The starting design was a 118-residue nanobody (VHH) directed against neocarzinostatin. Residues are numbered sequentially along each chain, rather than by an antibody numbering scheme.

Target sequence: MQISSRLTKAGMLGFAAVAALAISTAPASAAAAVTASPSSGLADGQSVTVTGTGFPAGASVAVSQCRENTTCTDTLATVTVGADGSFSAPYTVHKQFAATDWSTGTATSVNVDCAVDQCQLVAYLDATGPVGAKISFG

Starting nanobody: EVKLVESGGGLVQPGGSLRLSCAASGFTGTFKYMGWYRQTPGKQRDLVADINKDGNTKYGDSVKGRFTISRDNTKNTVYLQMNSLKPEDTAVYYCAAKKGTPFLLNYWGQGTQVTVSS

Structure prediction before any mutation:
Amino acid sequence: MQISSRLTKAGMLGFAAVAALAISTAPASAAAAVTASPSSGLADGQSVTVTGTGFPAGASVAVSQCRENTTCTDTLATVTVGADGSFSAPYTVHKQFAATDWSTGTATSVNVDCAVDQCQLVAYLDATGPVGAKISFG
Amino acid sequence: EVKLVESGGGLVQPGGSLRLSCAASGFTGTFKYMGWYRQTPGKQRDLVADINKDGNTKYGDSVKGRFTISRDNTKNTVYLQMNSLKPEDTAVYYCAAKKGTPFLLNYWGQGTQVTVSS
Repeated sequence: MQISSRLTKAGMLGFAAVAALAISTAPASAAAAVTASPSSGLADGQSVTVTGTGFPAGASVAVSQCRENTTCTDTLATVTVGADGSFSAPYTVHKQFAATDWSTGTATSVNVDCAVDQCQLVAYLDATGPVGAKISFG
Repeated sequence: EVKLVESGGGLVQPGGSLRLSCAASGFTGTFKYMGWYRQTPGKQRDLVADINKDGNTKYGDSVKGRFTISRDNTKNTVYLQMNSLKPEDTAVYYCAAKKGTPFLLNYWGQGTQVTVSS
């Protein structure tokens, strides 16, 4: 009863066409990344440089300060991604800030204290999702 | 391709009113959030008003009581009624929309100039 395995070999060309299934996930491209300079020992109200790489060229990116990558201030820096997939923009950081939490569907004000919570500068596009750089205050 | 187009900006005297509109195209669903931001040259964009698909709103402190945001989900359109306008309301006003769950806004209009001067 081993003959059936021989017949499936003859039909393997159909599976080759199924390989067009295209799960062929896109080749790994450099993942989007964000850095802040300086990123530690920061003072309240200090301006830092936010640099992004691996972003879609020509896209308009919004950057904000967040607790983690979800609870963010309502003040945004906007910047256009260069032809090489990079951007650079100044951002004024704050040790504490008011943020809006929409997670329940109703706007809730939260005060974030970066001495207590891990803060980040987060860049977001639909294509990349949130991409953050950790920051800490002195 | 998602496109947001603002209209209704212009020049108005202090104490006057304007109504901004923003129509979205290129998306067949309902945006979870739509809103208005404003920006003066050399500054970051500040929230003016946000509204979710269920009609819950948030306003920037400087505009509470003077501005009213509303939306029409069947037209993917958001409105900003601006009353009792002040010179400090002078800015470019940007429409913004988000179809997903992250709270960072995904799509921006080109902006419409609002100028309040005597």

All structures and outcomes here were computed by a structure prediction model, and real binding may differ.

The nanobody sat with its framework against a target strand, where its Arg45 formed a backbone hydrogen bond with target Leu76 and its Tyr37, Gln44 and Trp108 gathered around the same leucine. Tyr33 in CDR1 and Asp50, Asn52 and Lys58 in CDR2 met Trp102 in a target loop. In CDR3, Leu104 lay against target Cys72, Val122 and Tyr124, while Lys99 and Tyr107 made polar contacts with target Asp126.

## Variant 1: Y107F

Y107F, in CDR3, reduced predicted binding. The binder's Tyr107 had formed a hydrogen bond with target Asp126, and phenylalanine keeps the ring but lacks the hydroxyl that can donate such a bond. The variant could not be placed on the target with confidence, so the missing bond is a likely cause rather than a demonstrated one. The starting design remained the parent sequence.

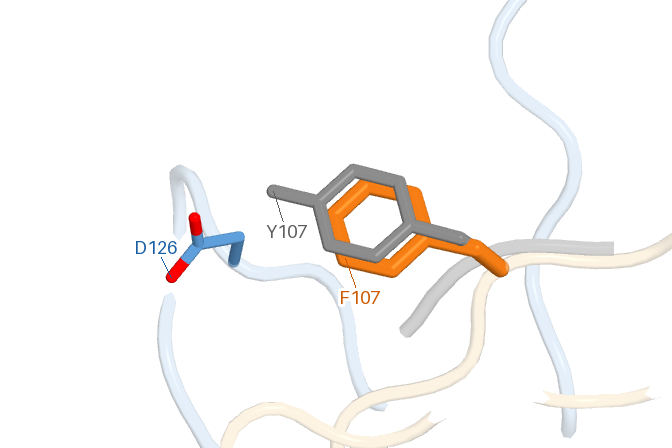
Y107F beside target Asp126, with the old side chain in gray, the new one in orange and the target residue in blue. Here and below, any dashes link polar atoms that lie close in one sampled model; the text follows the consensus of the predictions, so the two can differ.

## Variant 2: F103P

The CDR3 mutation F103P brought a predicted gain. Both phenylalanine and proline only grazed target Thr70, but elsewhere the binder's Asn56 came to rest on target Thr106 and its Leu105 on target Leu76. Proline restricts the backbone and may have steadied a loop shape that seated other residues better. This variant became the parent sequence.

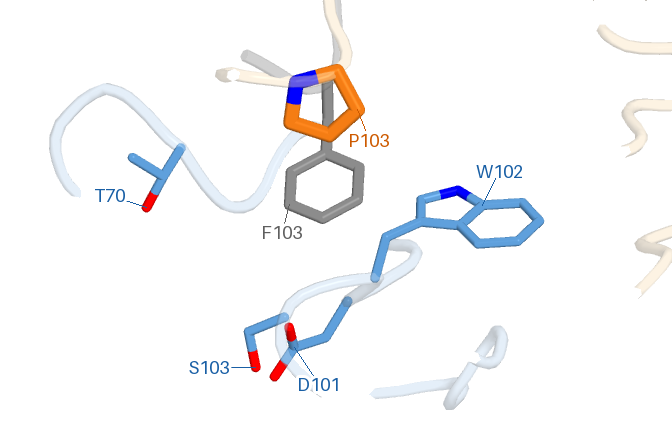
F103P with target Thr70, Asp101, Trp102 and Ser103.

## Variant 3: P102N

At the neighboring CDR3 position, P102N was disfavored by the calculation. The binder's Pro102 had made only glancing contact with target Thr70, and the asparagine variant yielded no reliable pose. Added flexibility may have been costly in this version of the loop, though the contacts offer no explanation. Proline stayed.

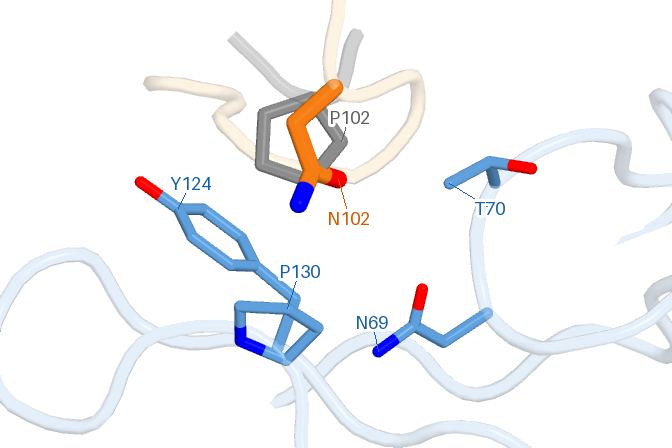
P102N among target Asn69, Thr70, Tyr124 and Pro130.

## Variant 4: K58M

K58M, in CDR2, caused a large predicted loss and was dropped. The binder's Lys58 had lain against target Trp102 and Ala107, whereas the methionine variant had no dependable placement. Methionine preserves a long, flexible chain but removes the positive charge. With target Asp74 nearby, that charge probably mattered in addition to the packing.

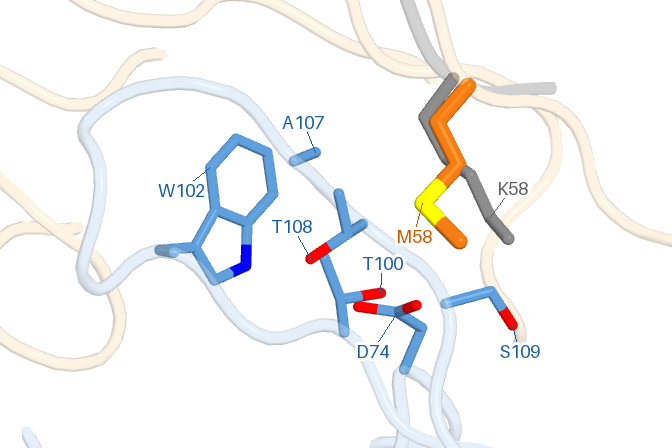
K58M and its target neighbors, including Asp74, Thr100, Trp102 and Ala107.

## Variant 5: L104F

Predicted binding fell sharply with L104F in CDR3. In the parent sequence, Leu104 rested on Tyr124 in a target strand, but with phenylalanine the model could not settle on a complex. Both side chains are hydrophobic, which points to shape: a broad, rigid ring may not fit where a branched aliphatic chain did. Leucine was retained.

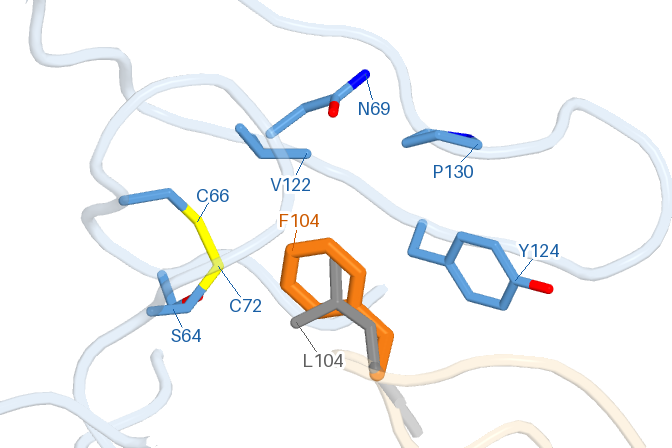
L104F with surrounding target residues, including Ser64, Cys72, Val122 and Tyr124.

## Variant 6: Y33F

The calculation favored Y33F in CDR1. The ring lay against target Trp102 both before and after the mutation, so no new contact accounts for the gain. The only chemical difference is the hydroxyl, which may have been awkward to accommodate or costly to remove from water beside this target loop. Y33F joined F103P in the parent sequence.

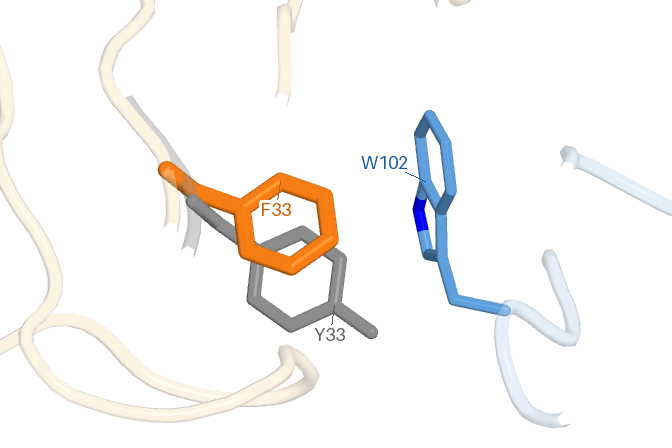
Y33F next to target Trp102.

## Variant 7: N56I

N56I, in CDR2, gave a predicted loss. The binder's Asn56 had touched target Thr106 and formed a hydrogen bond with the backbone of target Gly105. Isoleucine kept the first contact but could not make the bond, and a new contact between binder Asp50 and target Trp102 did not compensate. A small polar side chain seemed better suited to this loop, and asparagine was kept.

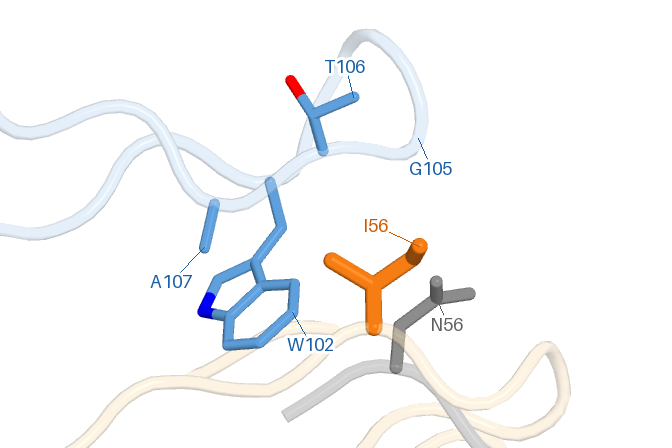
N56I beside target Trp102, Gly105, Thr106 and Ala107.

## Variant 8: T101W

The CDR3 mutation T101W was strongly disfavored by the calculation and was set aside. The binder's Thr101 had only brushed target Trp102. A larger side chain can sometimes turn such a contact into firm packing, but here the predicted pose became uncertain. The bulky indole may have crowded the interface or distorted CDR3.

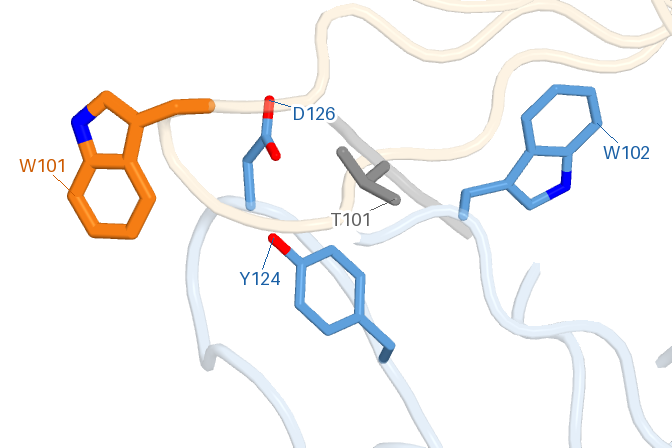
T101W laid onto the parent sequence's pose, with target Trp102, Tyr124 and Asp126.

## Variant 9: T101G

Removing the same side chain with T101G produced a large predicted loss. Glycine made no consistent contact with the target, and binder Gln44 lost its contact with target Tyr91. Taken with the tryptophan result, this suggests that a compact, branched residue helped shape CDR3, even though it had little direct contact. Threonine remained in place.

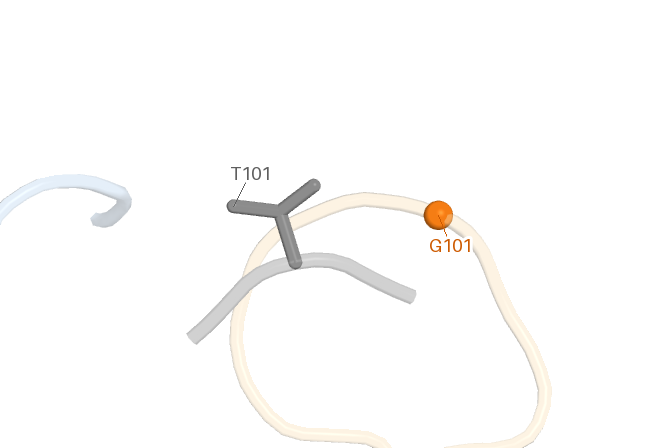
T101G with the parent binder laid onto the new pose and no target residue near enough to be drawn.

## Variant 10: N52E

With N52E in CDR2, predicted binding was greatly reduced. The binder's Asn52 had formed a hydrogen bond with the backbone of target Gly105, and no trustworthy pose emerged for its replacement. Glutamate is longer, negatively charged and unable to donate a side-chain hydrogen bond to a backbone carbonyl. Any of these differences could have contributed, and the mutation was discarded.

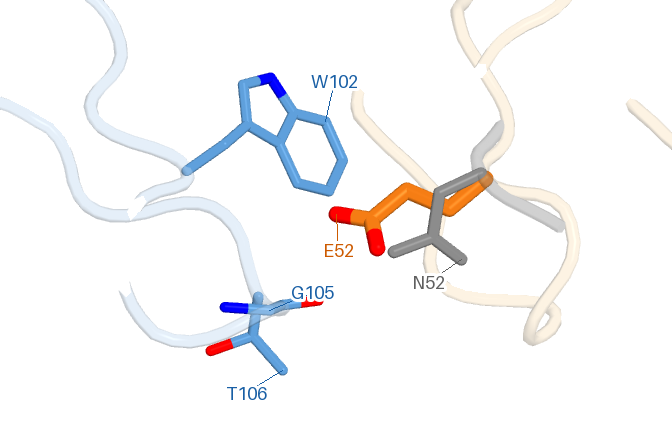
N52E laid onto the parent sequence's pose, with target Trp102, Gly105 and Thr106.

## Variant 11: L105F

L105F, in CDR3, improved predicted binding. Leucine had lightly touched target Tyr124, and phenylalanine made similarly faint contact with target Ala62, so the clearer changes were elsewhere. The binder's Pro102 moved its contact from target Trp102 to Tyr124, its Asp50 met target Trp102, and its Arg45 replaced its Gln44 in packing against target Leu76. The salt bridge from binder Lys99 to target Asp126 was lost.

The larger ring probably acted indirectly, by adjusting how CDR3 and the framework sat. The parent sequence now carried Y33F, F103P and L105F.

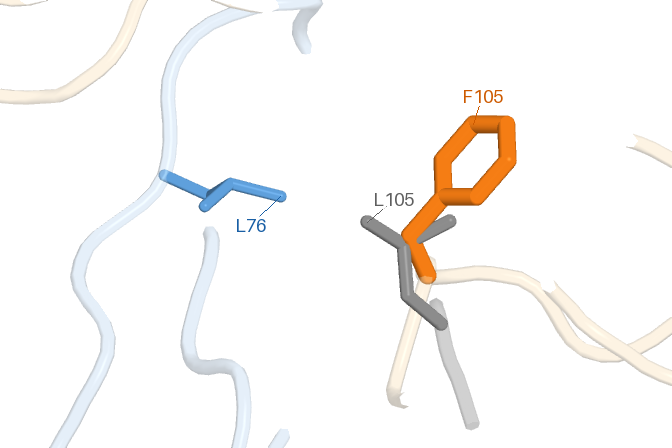
L105F shown with target Leu76.

## Variant 12: F33R

Predicted binding was essentially unchanged by F33R in CDR1. Arginine lay against target Trp102, as phenylalanine had. Its flat, positively charged guanidinium group can stack on an indole ring, which may explain how so different a residue filled the same role. With no clear gain, the parent sequence kept Phe33.

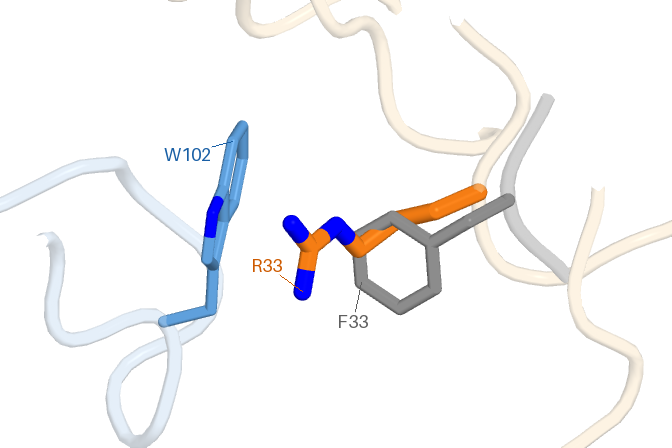
F33R alongside target Trp102.

## Variant 13: F33Y

Restoring tyrosine with F33Y led to a large predicted loss. The binder's Tyr33 kept the contact with target Trp102 and added a hydrogen bond to the backbone of target Gly105. However, binder Asn52 lost both its own bond to that glycine and its contact with the tryptophan, while binder Asn56 parted from target Thr106.

The hydroxyl appeared to compete with CDR2 for the same stretch of loop, illustrating how a new hydrogen bond can displace more than it adds. Phenylalanine was retained.

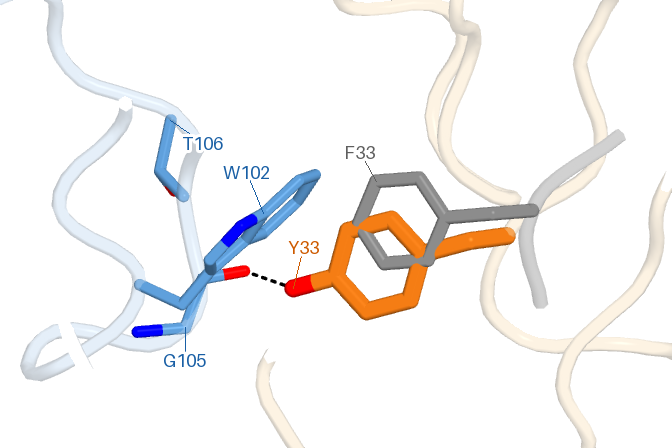
F33Y with target Trp102, Gly105 and Thr106.

## Variant 14: N56Y

The calculation strongly disfavored N56Y in CDR2. In this parent sequence, Asn56 simply rested on target Thr106, and tyrosine did likewise. Binder Gln44 regained contact with target Leu76, while binder Pro102 lost contact with target Tyr124. These changes do not readily explain so large an effect, but together with N56I they suggest that the site tolerated bulkier, more hydrophobic residues poorly. Asparagine stayed.

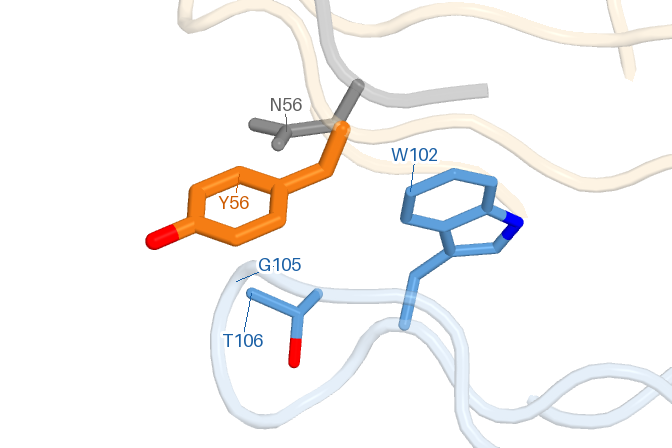
N56Y near target Trp102, Gly105 and Thr106.

## Variant 15: N106V

N106V, in CDR3, resulted in a predicted loss and was not carried forward. The binder's Asn106 had leaned on target Tyr124 and formed a hydrogen bond with target Asp126, whereas valine scarcely reached the aspartate. A nonpolar side chain offers a carboxylate no hydrogen bond, which is the simplest interpretation.

Other contacts also shifted. Among the gains, binder Lys99 recovered its salt bridge with target Asp126, but the framework lost hydrogen bonds from Gln44 to the backbone of target Thr92 and from Arg45 to target Thr78.

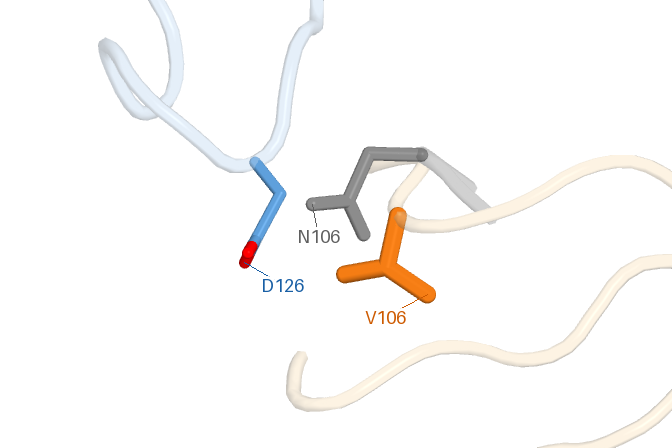
N106V beside target Asp126, with the parent binder laid onto the new pose.

## Variant 16: P102N

Made in the current parent sequence, P102N gave a predicted gain. Asparagine kept the contact that proline now had with target Tyr124. The binder's Phe33 extended its packing to target Gly105 and Thr106, and its Lys98 met target Trp102 as its Asn52 and Lys58 left that residue.

The same mutation had been disfavored before Y33F and L105F were present. In the new setting, a freer CDR3 backbone may have let the binder settle more closely around the target loop. A result can therefore depend on the sequence in which the mutation is made. P102N was added to the parent sequence.

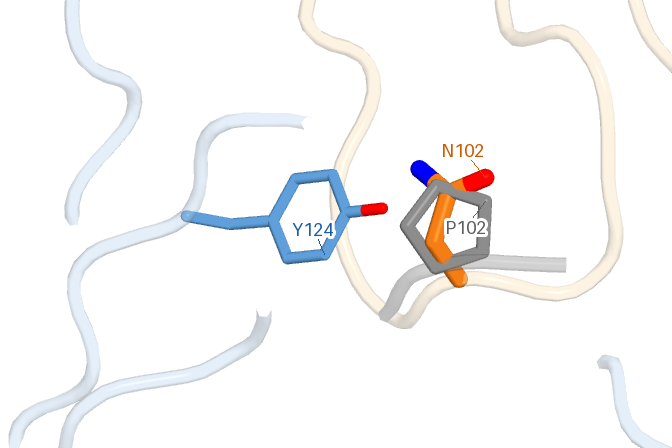
P102N next to target Tyr124.

## Variant 17: Y107R

Y107R, in CDR3, sharply reduced predicted binding. The binder's Tyr107 had still been hydrogen-bonded to target Asp126, and although arginine can pair with aspartate, the model found no convincing arrangement for this variant. Since phenylalanine was also disfavored, the position probably needed a hydroxyl held in place by a rigid ring. Tyrosine was kept.

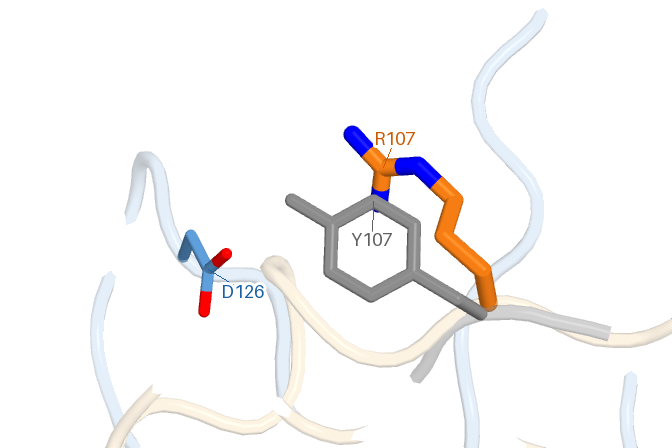
Y107R laid onto the parent sequence's pose, with target Asp126.

## Variant 18: F105L

The CDR3 reversion F105L caused a large predicted loss. The binder's Phe105 had by now come to lie against target Trp102, whereas leucine contacted target Tyr124 and the pose shifted. Binder Phe33 lost target Gly105 and Thr106, and binder Tyr37 lost target Leu76. Renewed contacts from binder Gln44 to target Leu76, and from binder Asn52 and Lys58 to target Trp102, did not make up the difference. The aromatic ring seemed to support the whole arrangement, and it was retained.

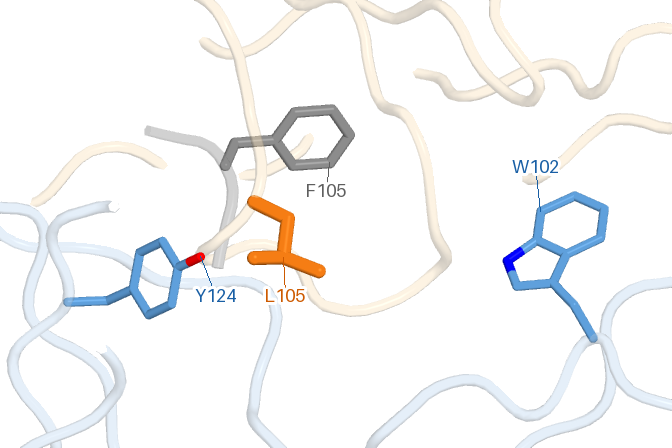
F105L with target Trp102 and Tyr124.

## The resulting design and the target's preferences

Variant 16 was the best design overall. It carried Y33F, P102N, F103P and L105F, with a confidently modelled interface and a large predicted gain over the start.

Final nanobody: EVKLVESGGGLVQPGGSLRLSCAASGFTGTFKFMGWYRQTPGKQRDLVADINKDGNTKYGDSVKGRFTISRDNTKNTVYLQMNSLKPEDTAVYYCAAKKGTNPLFNYWGQGTQVTVSS

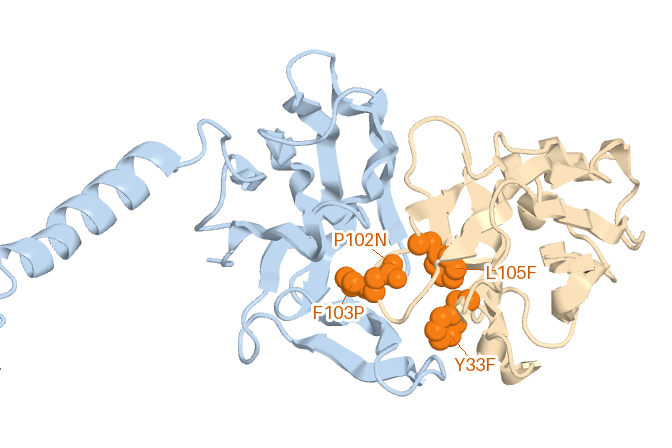
The whole final complex, with the target in pale blue, the binder in pale orange and the side chains that differ from the start as orange spheres.

The predictions favor a binder that surrounds the target's Trp102 loop with flat side chains and well-placed polar groups. On the binder, that means phenylalanine at 105, phenylalanine at 33 (where arginine did about as well when tried), and asparagine at 52 and 56. They also favor lysine at 58, which in the final model formed a salt bridge with target Asp74 and a hydrogen bond with target Thr100.

Around target Tyr124 and Asp126, the calculations prefer the binder's Leu104 for hydrophobic fit and its Asn106 and Tyr107 as hydrogen bond donors. Binder Thr101 and Pro103 appear to support the shape of CDR3, with Asn102 favored only in the sequence containing Phe33 and Phe105. Framework residues Tyr37, Gln44 to Leu47 and Trp108 carry the modelled contact along target Asp74 to Thr78, although no substitutions tested them.

The predictions argue against extra bulk at binder positions 56, 101 and 104, glycine at 101, glutamate at 52 and a tyrosine hydroxyl at 33. They also disfavor removing the polar groups at 58, 106 and 107, or exchanging Tyr107 for arginine, even with an acidic target residue next to it.